# Shaping a nanobody against a DUF3617 family protein

Our target is a DUF3617 family protein from the OM43 clade.

Here is its sequence: MHKYLVFILFPLVSFAEEITFECKYKSNNDNQPTEMNESIIYDTSKESLIVIRYKEPLQCVKDNWVMNCQGRFENDNEDIQDLITIGRKDINYRQTITLTKKDNSAKTVNQFKGKCRIVESN

Here is the starting nanobody, which we number sequentially: QVQLVESGGGLVQAGGSLRLSCAASGRIFNDYFIAWFRQAPGKEREFVAAVDYGGGWAYADSVKGRFTISRDNAKNTVFLQMNSLKPEDTAVYYCAASRFFAFADDPDRYDYWGQGTQVTVSS

Folding the sequences together gives this model.
């Protein structure tokens, strides 16, 4: 008896597969150089990047070369646009955080570059 | 209500070790990353190290290799293990919480601060 026919019914249910990246980058602070290592999780079924500092995942679009994940957030004073780019072959890490004051008096762009590795692909 | 409480400071000889603890409320511990800053007399607060729930960490280059930050999820506590201590490590050490990990070294991006614990390294 094929008890594995029950497994066929399970493929009709959407799978979520998570890929954990460990990404290392440095701060842009010349006065106090800081090395950072961040764990970020890509959800393949939702095409989104879970980053612990945000309550909502970043939405991702892939091409042959890169995965671009972005989100827009806000606090009381600023609008925040965060763009994380991960190379699909070299797994290089780039992040651009754009902070815009809500009165439009100032805009700052902060860029970070580094490299990731895949830690848990299960 | 958010509380961060440091402990473990004290006097230690150069080359020695000390372990700081930061006890956090459960909501901070689950939603925020925790960092250590330090402030020597007449100096600005400087970043030391940070750790988040998802395994992320950051270290100032000046302490990397000597200091290790870690977390104990069962105790809602972050630890800073300080080895090979030098007189220039003398400072008040503060724990702090933020959600903005890319700016972990910017004290202006931190929402919550502890009261501080004194570390003194004698030569």
């Amino acid at each position: 008896m094929h008890k594995y026919l029950v497994f066929i019914l399970f493929p009709l249910v959407s799978f979520a597969e998570e890929i954990t990246f460990e990404c290392k980058y440095k701060s842009n602070n010349d006065n106090q150089p800081t090395e950072m290592n961040e764990s970020i999780i890509y959800d393949t079924s939702k095409e989104s990047l879970i980053v612990i500092r945000y309550k909502e995942p970043l939405q991702c679009v892939k091409d042959n070369w890169v995965m671009n994940c972005q989100g827009r957030f806000e606090n009381d004073n600023e609008d925040i646009q965060d763009l994380i780019t991960i190379g699909r072959k070299d797994i290089n890490y780039r992040q651009t955080i754009t902070l815009t004051k809500k009165d439009n008096s100032a805009k700052t762009v902060n860029q970070f570059k580094g490299k990731c590795r895949i830690v848990e692909s299960n | 209500q958010v509380q961060l409480v440091e402990s473990g400071g004290g006097l230690v000889q150069a080359g020695g070790s000390l372990r700081l603890s930061c006890a956090a409320s459960g909501r901070i511990f689950n939603d925020y990353f925790i960092a250590w800053f330090r402030q020597a007399p007449g100096k600005e607060r400087e970043f030391v190290a940070a750790v988040d729930y998802g395994g992320g960490w950051a270290y100032a280059d000046s302490v990397k290799g000597r200091f290790t930050i870690s977390r104990d999820n069962a105790k809602n506590t972050v630890f800073l293990q300080m080895n090979s201590l030098k007189p220039e490590d003398t400072a008040v050490y503060y724990c702090a919480a933020s959600r903005f990990f890319a700016f972990a070294d910017d004290p202006d991006r931190y929402d919550y601060w502890g009261q501080g614990t004194q570390v003194t390294v004698s030569s």

Every structure and binding change we discuss is a computer prediction, with nothing measured at the bench.

## Round 1: position 99

We begin in the binder's CDR3 loop with R to K at position 99, which is predicted to be harmless. The arginine only grazes target R53, while the lysine sits near target K55, another positive charge. Nearby, binder F101 picks up contact with target R53. With no net gain, the starting design remains our template, the best design so far.

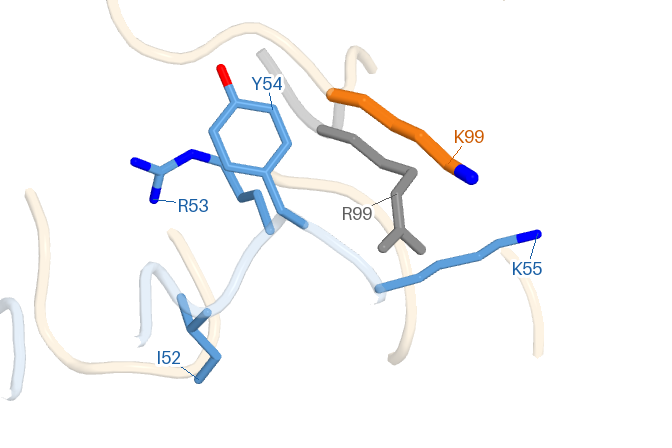
R to K at position 99, with the old side chain gray, the new one orange, and target I52, R53, Y54 and K55 blue. Dashes in these pictures mark polar contacts in a single prediction; the text counts only contacts that most of the models share.

## Round 2: positions 54, 100, 101 and 104

Now we combine G to L at position 54, F to G at 100, F to L at 101 and A to G at 104. Computed binding goes down sharply. In the template, binder F100 rests against target I80 and binder F101 against target E38, while the other two sites make only glancing contact. The variant has no reliable placement, and we cannot single out a culprit. We keep the template.

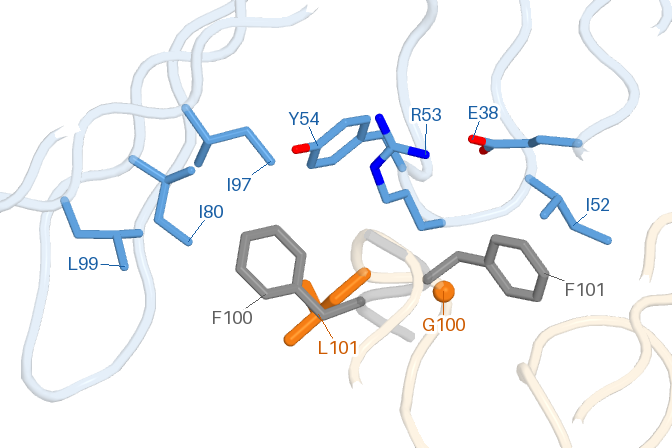
F to L at position 101 and F to G at 100, overlaid on the template's pose near target E38, R53 and I80.

## Round 3: positions 56, 58, 103 and 109

Take G to D at position 56, A to W at 58, F to G at 103 and R to T at 109. This set is predicted to be severely damaging, and we discard it. It removes the binder ring lying against target I97, L99 and N110, along with a salt bridge to target E78, and adds bulk and charge to CDR2. Any of these could matter, but no convincing complex emerges to tell us.

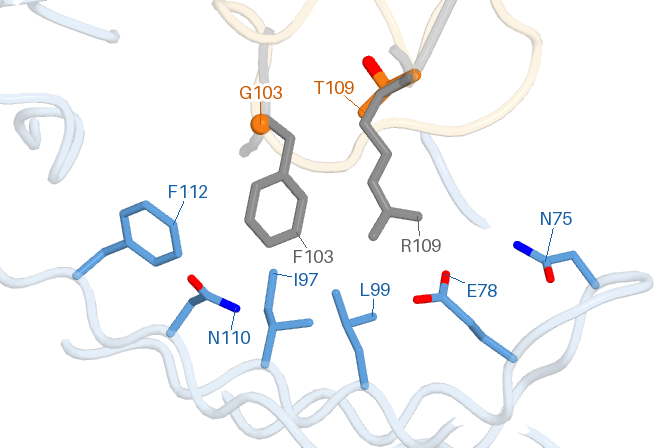
F to G at position 103 and R to T at 109, overlaid on the template's pose near target E78, I97, L99 and N110.

## Round 4: positions 100, 103, 105 and 109

Within CDR3, we try F to D at position 100, F to S at 103, D to Q at 105 and R to M at 109. The combination is computed to be highly unfavorable. Polar side chains replace the rings covering target I80, I97 and L99, plausibly a poor match for that oily surface. The variant cannot be placed with confidence, so the template stands.

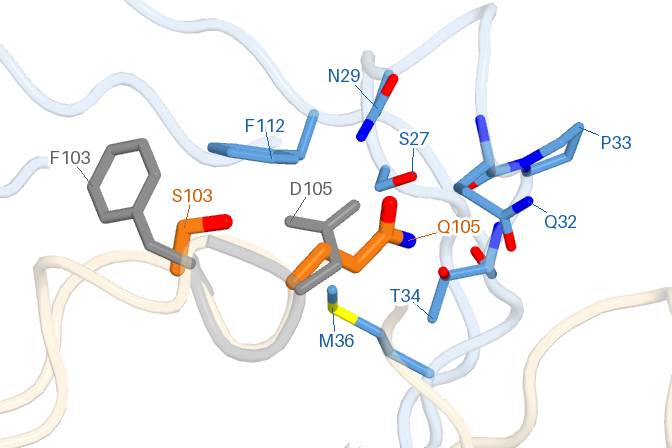
D to Q at position 105 and F to S at 103, overlaid on the template's pose near target S27, M36 and F112.

## Round 5: position 103

What about F to H at position 103 alone? It is predicted to be harmful. Histidine hydrogen-bonds to target N110 and touches target F112, but gives up phenylalanine's contacts with target I97 and L99. A polar bond seems poor compensation for that hydrophobic packing, and we stay with phenylalanine.

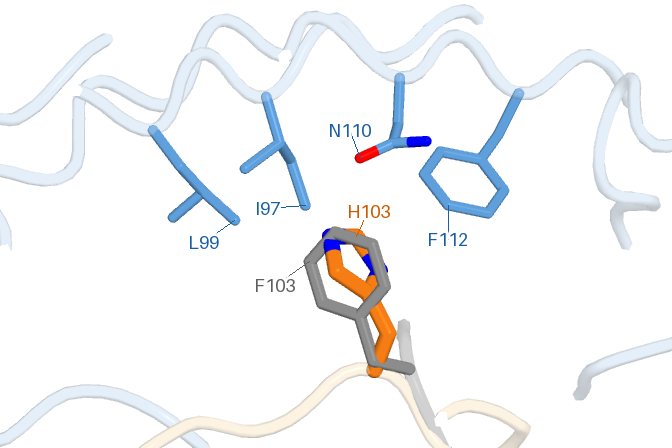
F to H at position 103, beside target I97, L99, N110 and F112.

## Round 6: position 109

Next is R to L at position 109, and computed binding goes down steeply. The binder's arginine forms a salt bridge with target E78. Leucine cannot, and presumably offers too little in exchange, although we have no trustworthy complex to inspect. The template is unchanged.

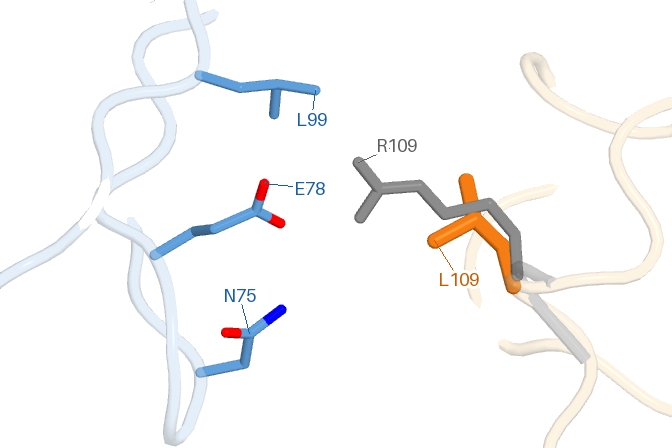
R to L at position 109, overlaid on the template's pose near target N75, E78 and L99.

## Round 7: position 58

Over in CDR2, A to Y at position 58 is predicted to be very damaging. This alanine nestles against target M36, while its neighbors, W57 and Y59, pair backbone to backbone with target N37 and E35. Such pairing holds the chains close, probably leaving no room for tyrosine. The variant finds no dependable fit, and alanine stays.

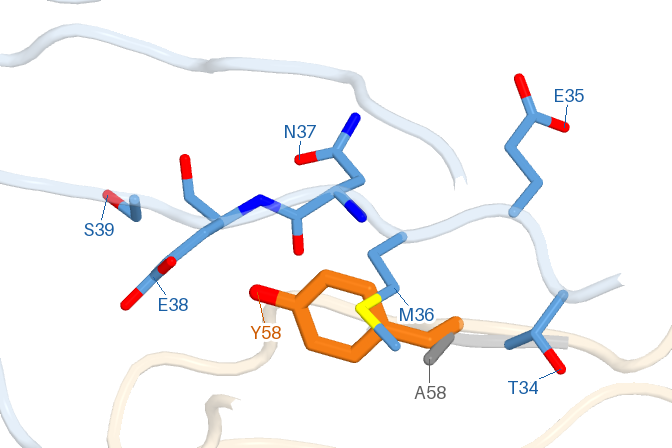
A to Y at position 58, overlaid on the template's pose along target T34 through S39.

## Round 8: position 101

Back in CDR3, F to V at position 101 is predicted to be helpful. Phenylalanine lies against the acidic target E38, whereas valine makes a backbone-to-backbone hydrogen bond with target R53. Binder F33, in CDR1, gains contact with target I52 and R53, and binder F100 trades target I80 for K55. The smaller, beta-branched side chain may let the loop settle against the target's backbone. This becomes our template.

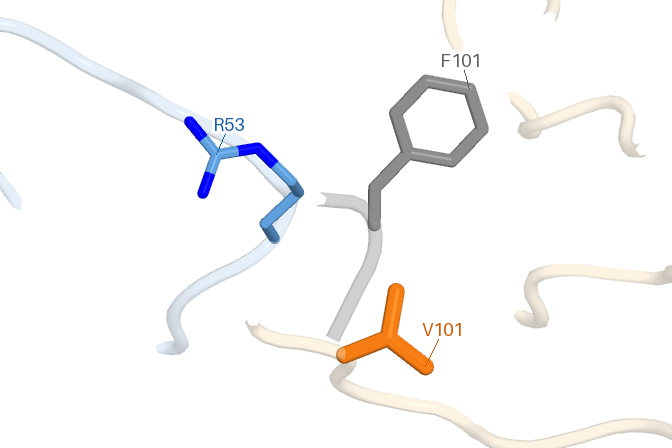
F to V at position 101 beside target R53, with the old binder overlaid on the new pose.

## Round 9: positions 33, 54, 103 and 109

Consider F to T at position 33, G to D at 54, F to L at 103 and R to L at 109. Together they are computed to be strongly unfavorable. The binder loses the ring touching target I52 and R53, and no credible complex forms. Leucine at 109 was already costly alone and may suffice to explain this, so we cannot judge the other mutations. None is carried forward.

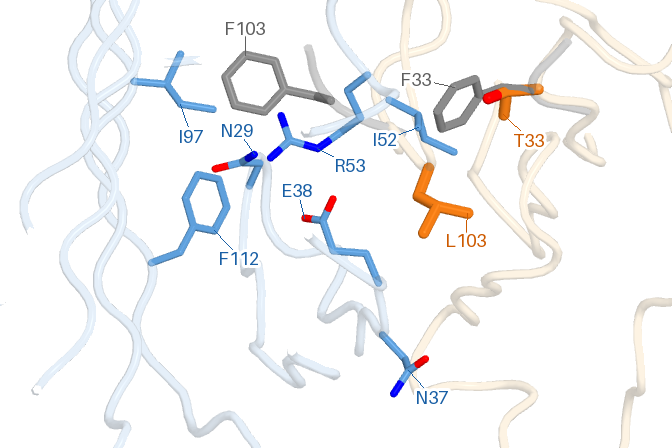
F to L at position 103 and F to T at 33, overlaid on the template's pose near target I52, R53, I97 and F112.

## Round 10: position 102

With A to L at position 102, computed binding goes up. Alanine contributes a hydrogen bond from its backbone to target R53. Leucine reaches target Y54, I80, I97 and L99, suggesting that it fills hydrophobic space that a methyl group leaves empty. It joins V101 in the template.

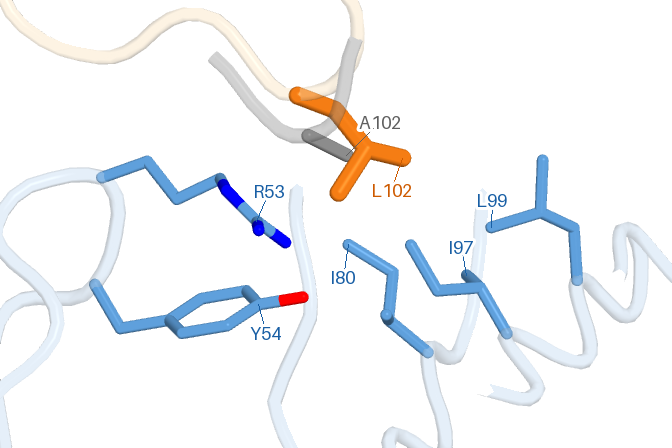
A to L at position 102, among target R53, Y54, I80, I97 and L99.

## Round 11: position 59

Y to F at position 59, in CDR2, is predicted to be very harmful. The backbone hydrogen bond to target E35 disappears, binder W57 loses contact with that same residue, and binder F47 loses its bond to target Q32. Notice that we have removed only a side-chain hydroxyl, and the contacts do not explain why the backbone pairing should depend on it. We retain tyrosine.

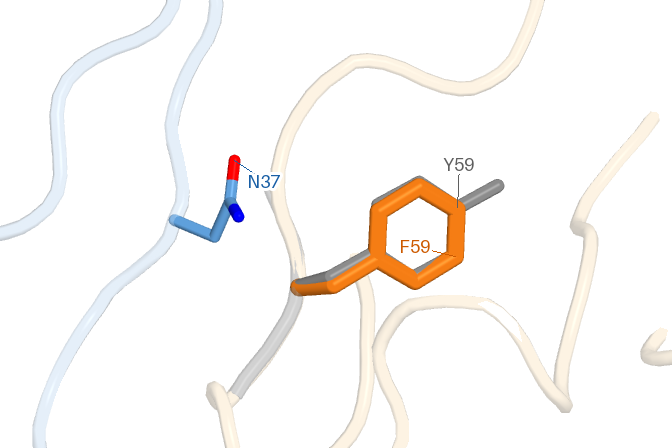
Y to F at position 59 near target N37, with the old binder overlaid on the new pose.

## Round 12: position 54

G to N at position 54, also in CDR2, is computed to be unfavorable. Glycine just brushes target S39 and I52, and asparagine does little more with target I50 and Y54. Yet the binder shifts, gaining a salt bridge from its D31 to target K55 while its F33 and F47 lose contacts with target R53, Q32 and T34. Perhaps the loop needs glycine's small size or backbone freedom. We keep it.

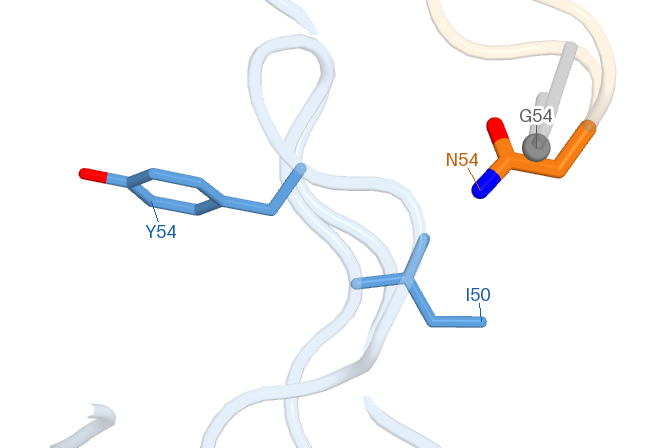
G to N at position 54 near target I50 and Y54, with the old binder overlaid on the new pose.

## Round 13: positions 53, 54, 103 and 109

Here we have Y to W at position 53, G to D at 54, F to L at 103 and R to F at 109. Computed binding goes down a long way. In the template, binder Y53 leans on target I52 and hydrogen-bonds to its backbone. Disturbing that tyrosine and the adjacent glycine is a plausible cause, but no mutation is isolated and the variant's placement is uncertain. The template holds.

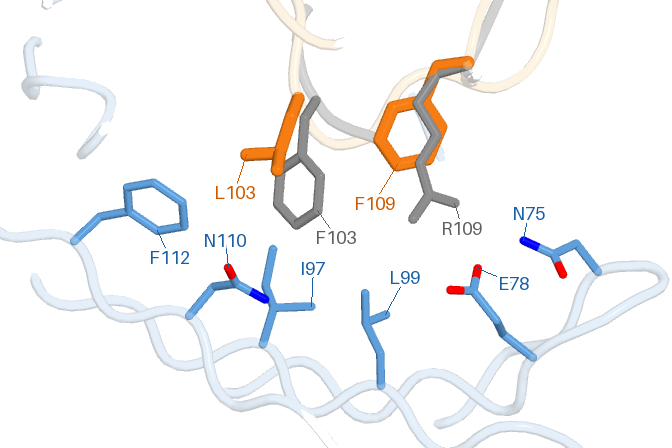
F to L at position 103 and R to F at 109, overlaid on the template's pose near target E78, I97, L99 and F112.

## Round 14: position 105

D to W at position 105 is predicted to be tolerated. Aspartate hydrogen-bonds to target S27 and touches M36, while tryptophan spreads across target S27, T34, M36 and F112. Elsewhere, the binder gains hydrogen bonding to target R53 but loses some contact with I52 and L99, and its D52 approaches the like-charged target E38. These changes appear to cancel, and we leave the template alone.

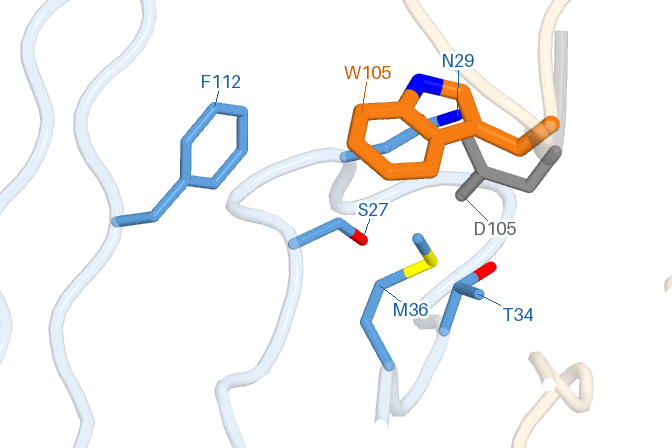
D to W at position 105, beside target S27, T34, M36 and F112.

## Round 15: positions 100, 103, 105 and 109

Now take F to W at position 100, F to L at 103, D to Y at 105 and R to F at 109. This set is predicted to be advantageous, and it becomes the template.

Binder W100 lies against target Y54 and K55, no longer R53, and binder L103 preserves the contacts with target I97, L99, N110 and F112. Binder Y105 leaves target S27 and M36 to cover Q32, T34 and F112 and hydrogen-bond to N110. Binder F109 exchanges the salt bridge for packing against target I80 and L99. Broader burial of hydrophobic surface may outweigh that lost charge pair, though the credit belongs to the mutations as a group.

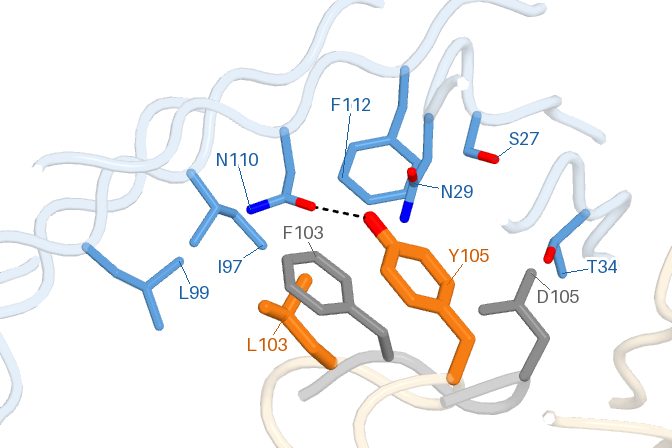
F to L at position 103 and D to Y at 105, among target T34, I97, L99, N110 and F112.

## What this target wants

Our best design carries the mutations of rounds 8, 10 and 15, all in CDR3. Its interface is modelled with confidence, and its predicted binding is far better than at the start.

Here is its sequence: QVQLVESGGGLVQAGGSLRLSCAASGRIFNDYFIAWFRQAPGKEREFVAAVDYGGGWAYADSVKGRFTISRDNAKNTVFLQMNSLKPEDTAVYYCAASRWVLLAYDPDFYDYWGQGTQVTVSS

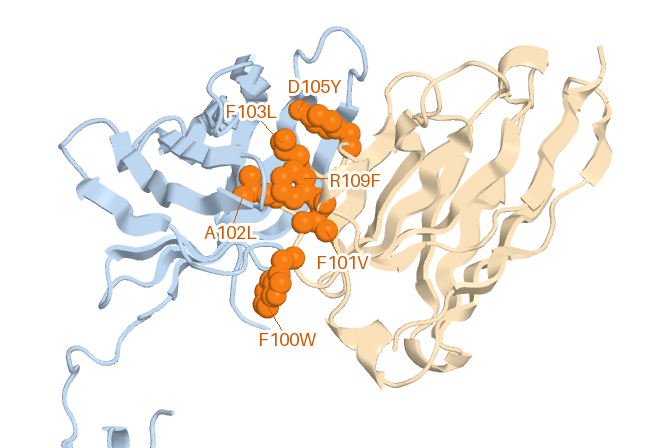
The whole final complex, with the target pale blue, the binder pale orange and the mutated side chains as orange spheres.

So what do the predictions favor? First, they favor an intact CDR2, with binder W57 and Y59 paired to the target strand at N37 and E35. Keep alanine at 58 and glycine at 54, and avoid removing the hydroxyl at 59.

Second, they favor a largely hydrophobic CDR3: a compact valine at 101, whose backbone meets target R53, leucine at 102 reaching target Y54 and I80, and phenylalanine or leucine at 103 against target I97 and L99. Aromatic side chains at 100, 105 and 109 suit the surrounding surface in combination. Avoid a polar residue at 103, and avoid giving up the salt bridge at 109 without new packing to replace it.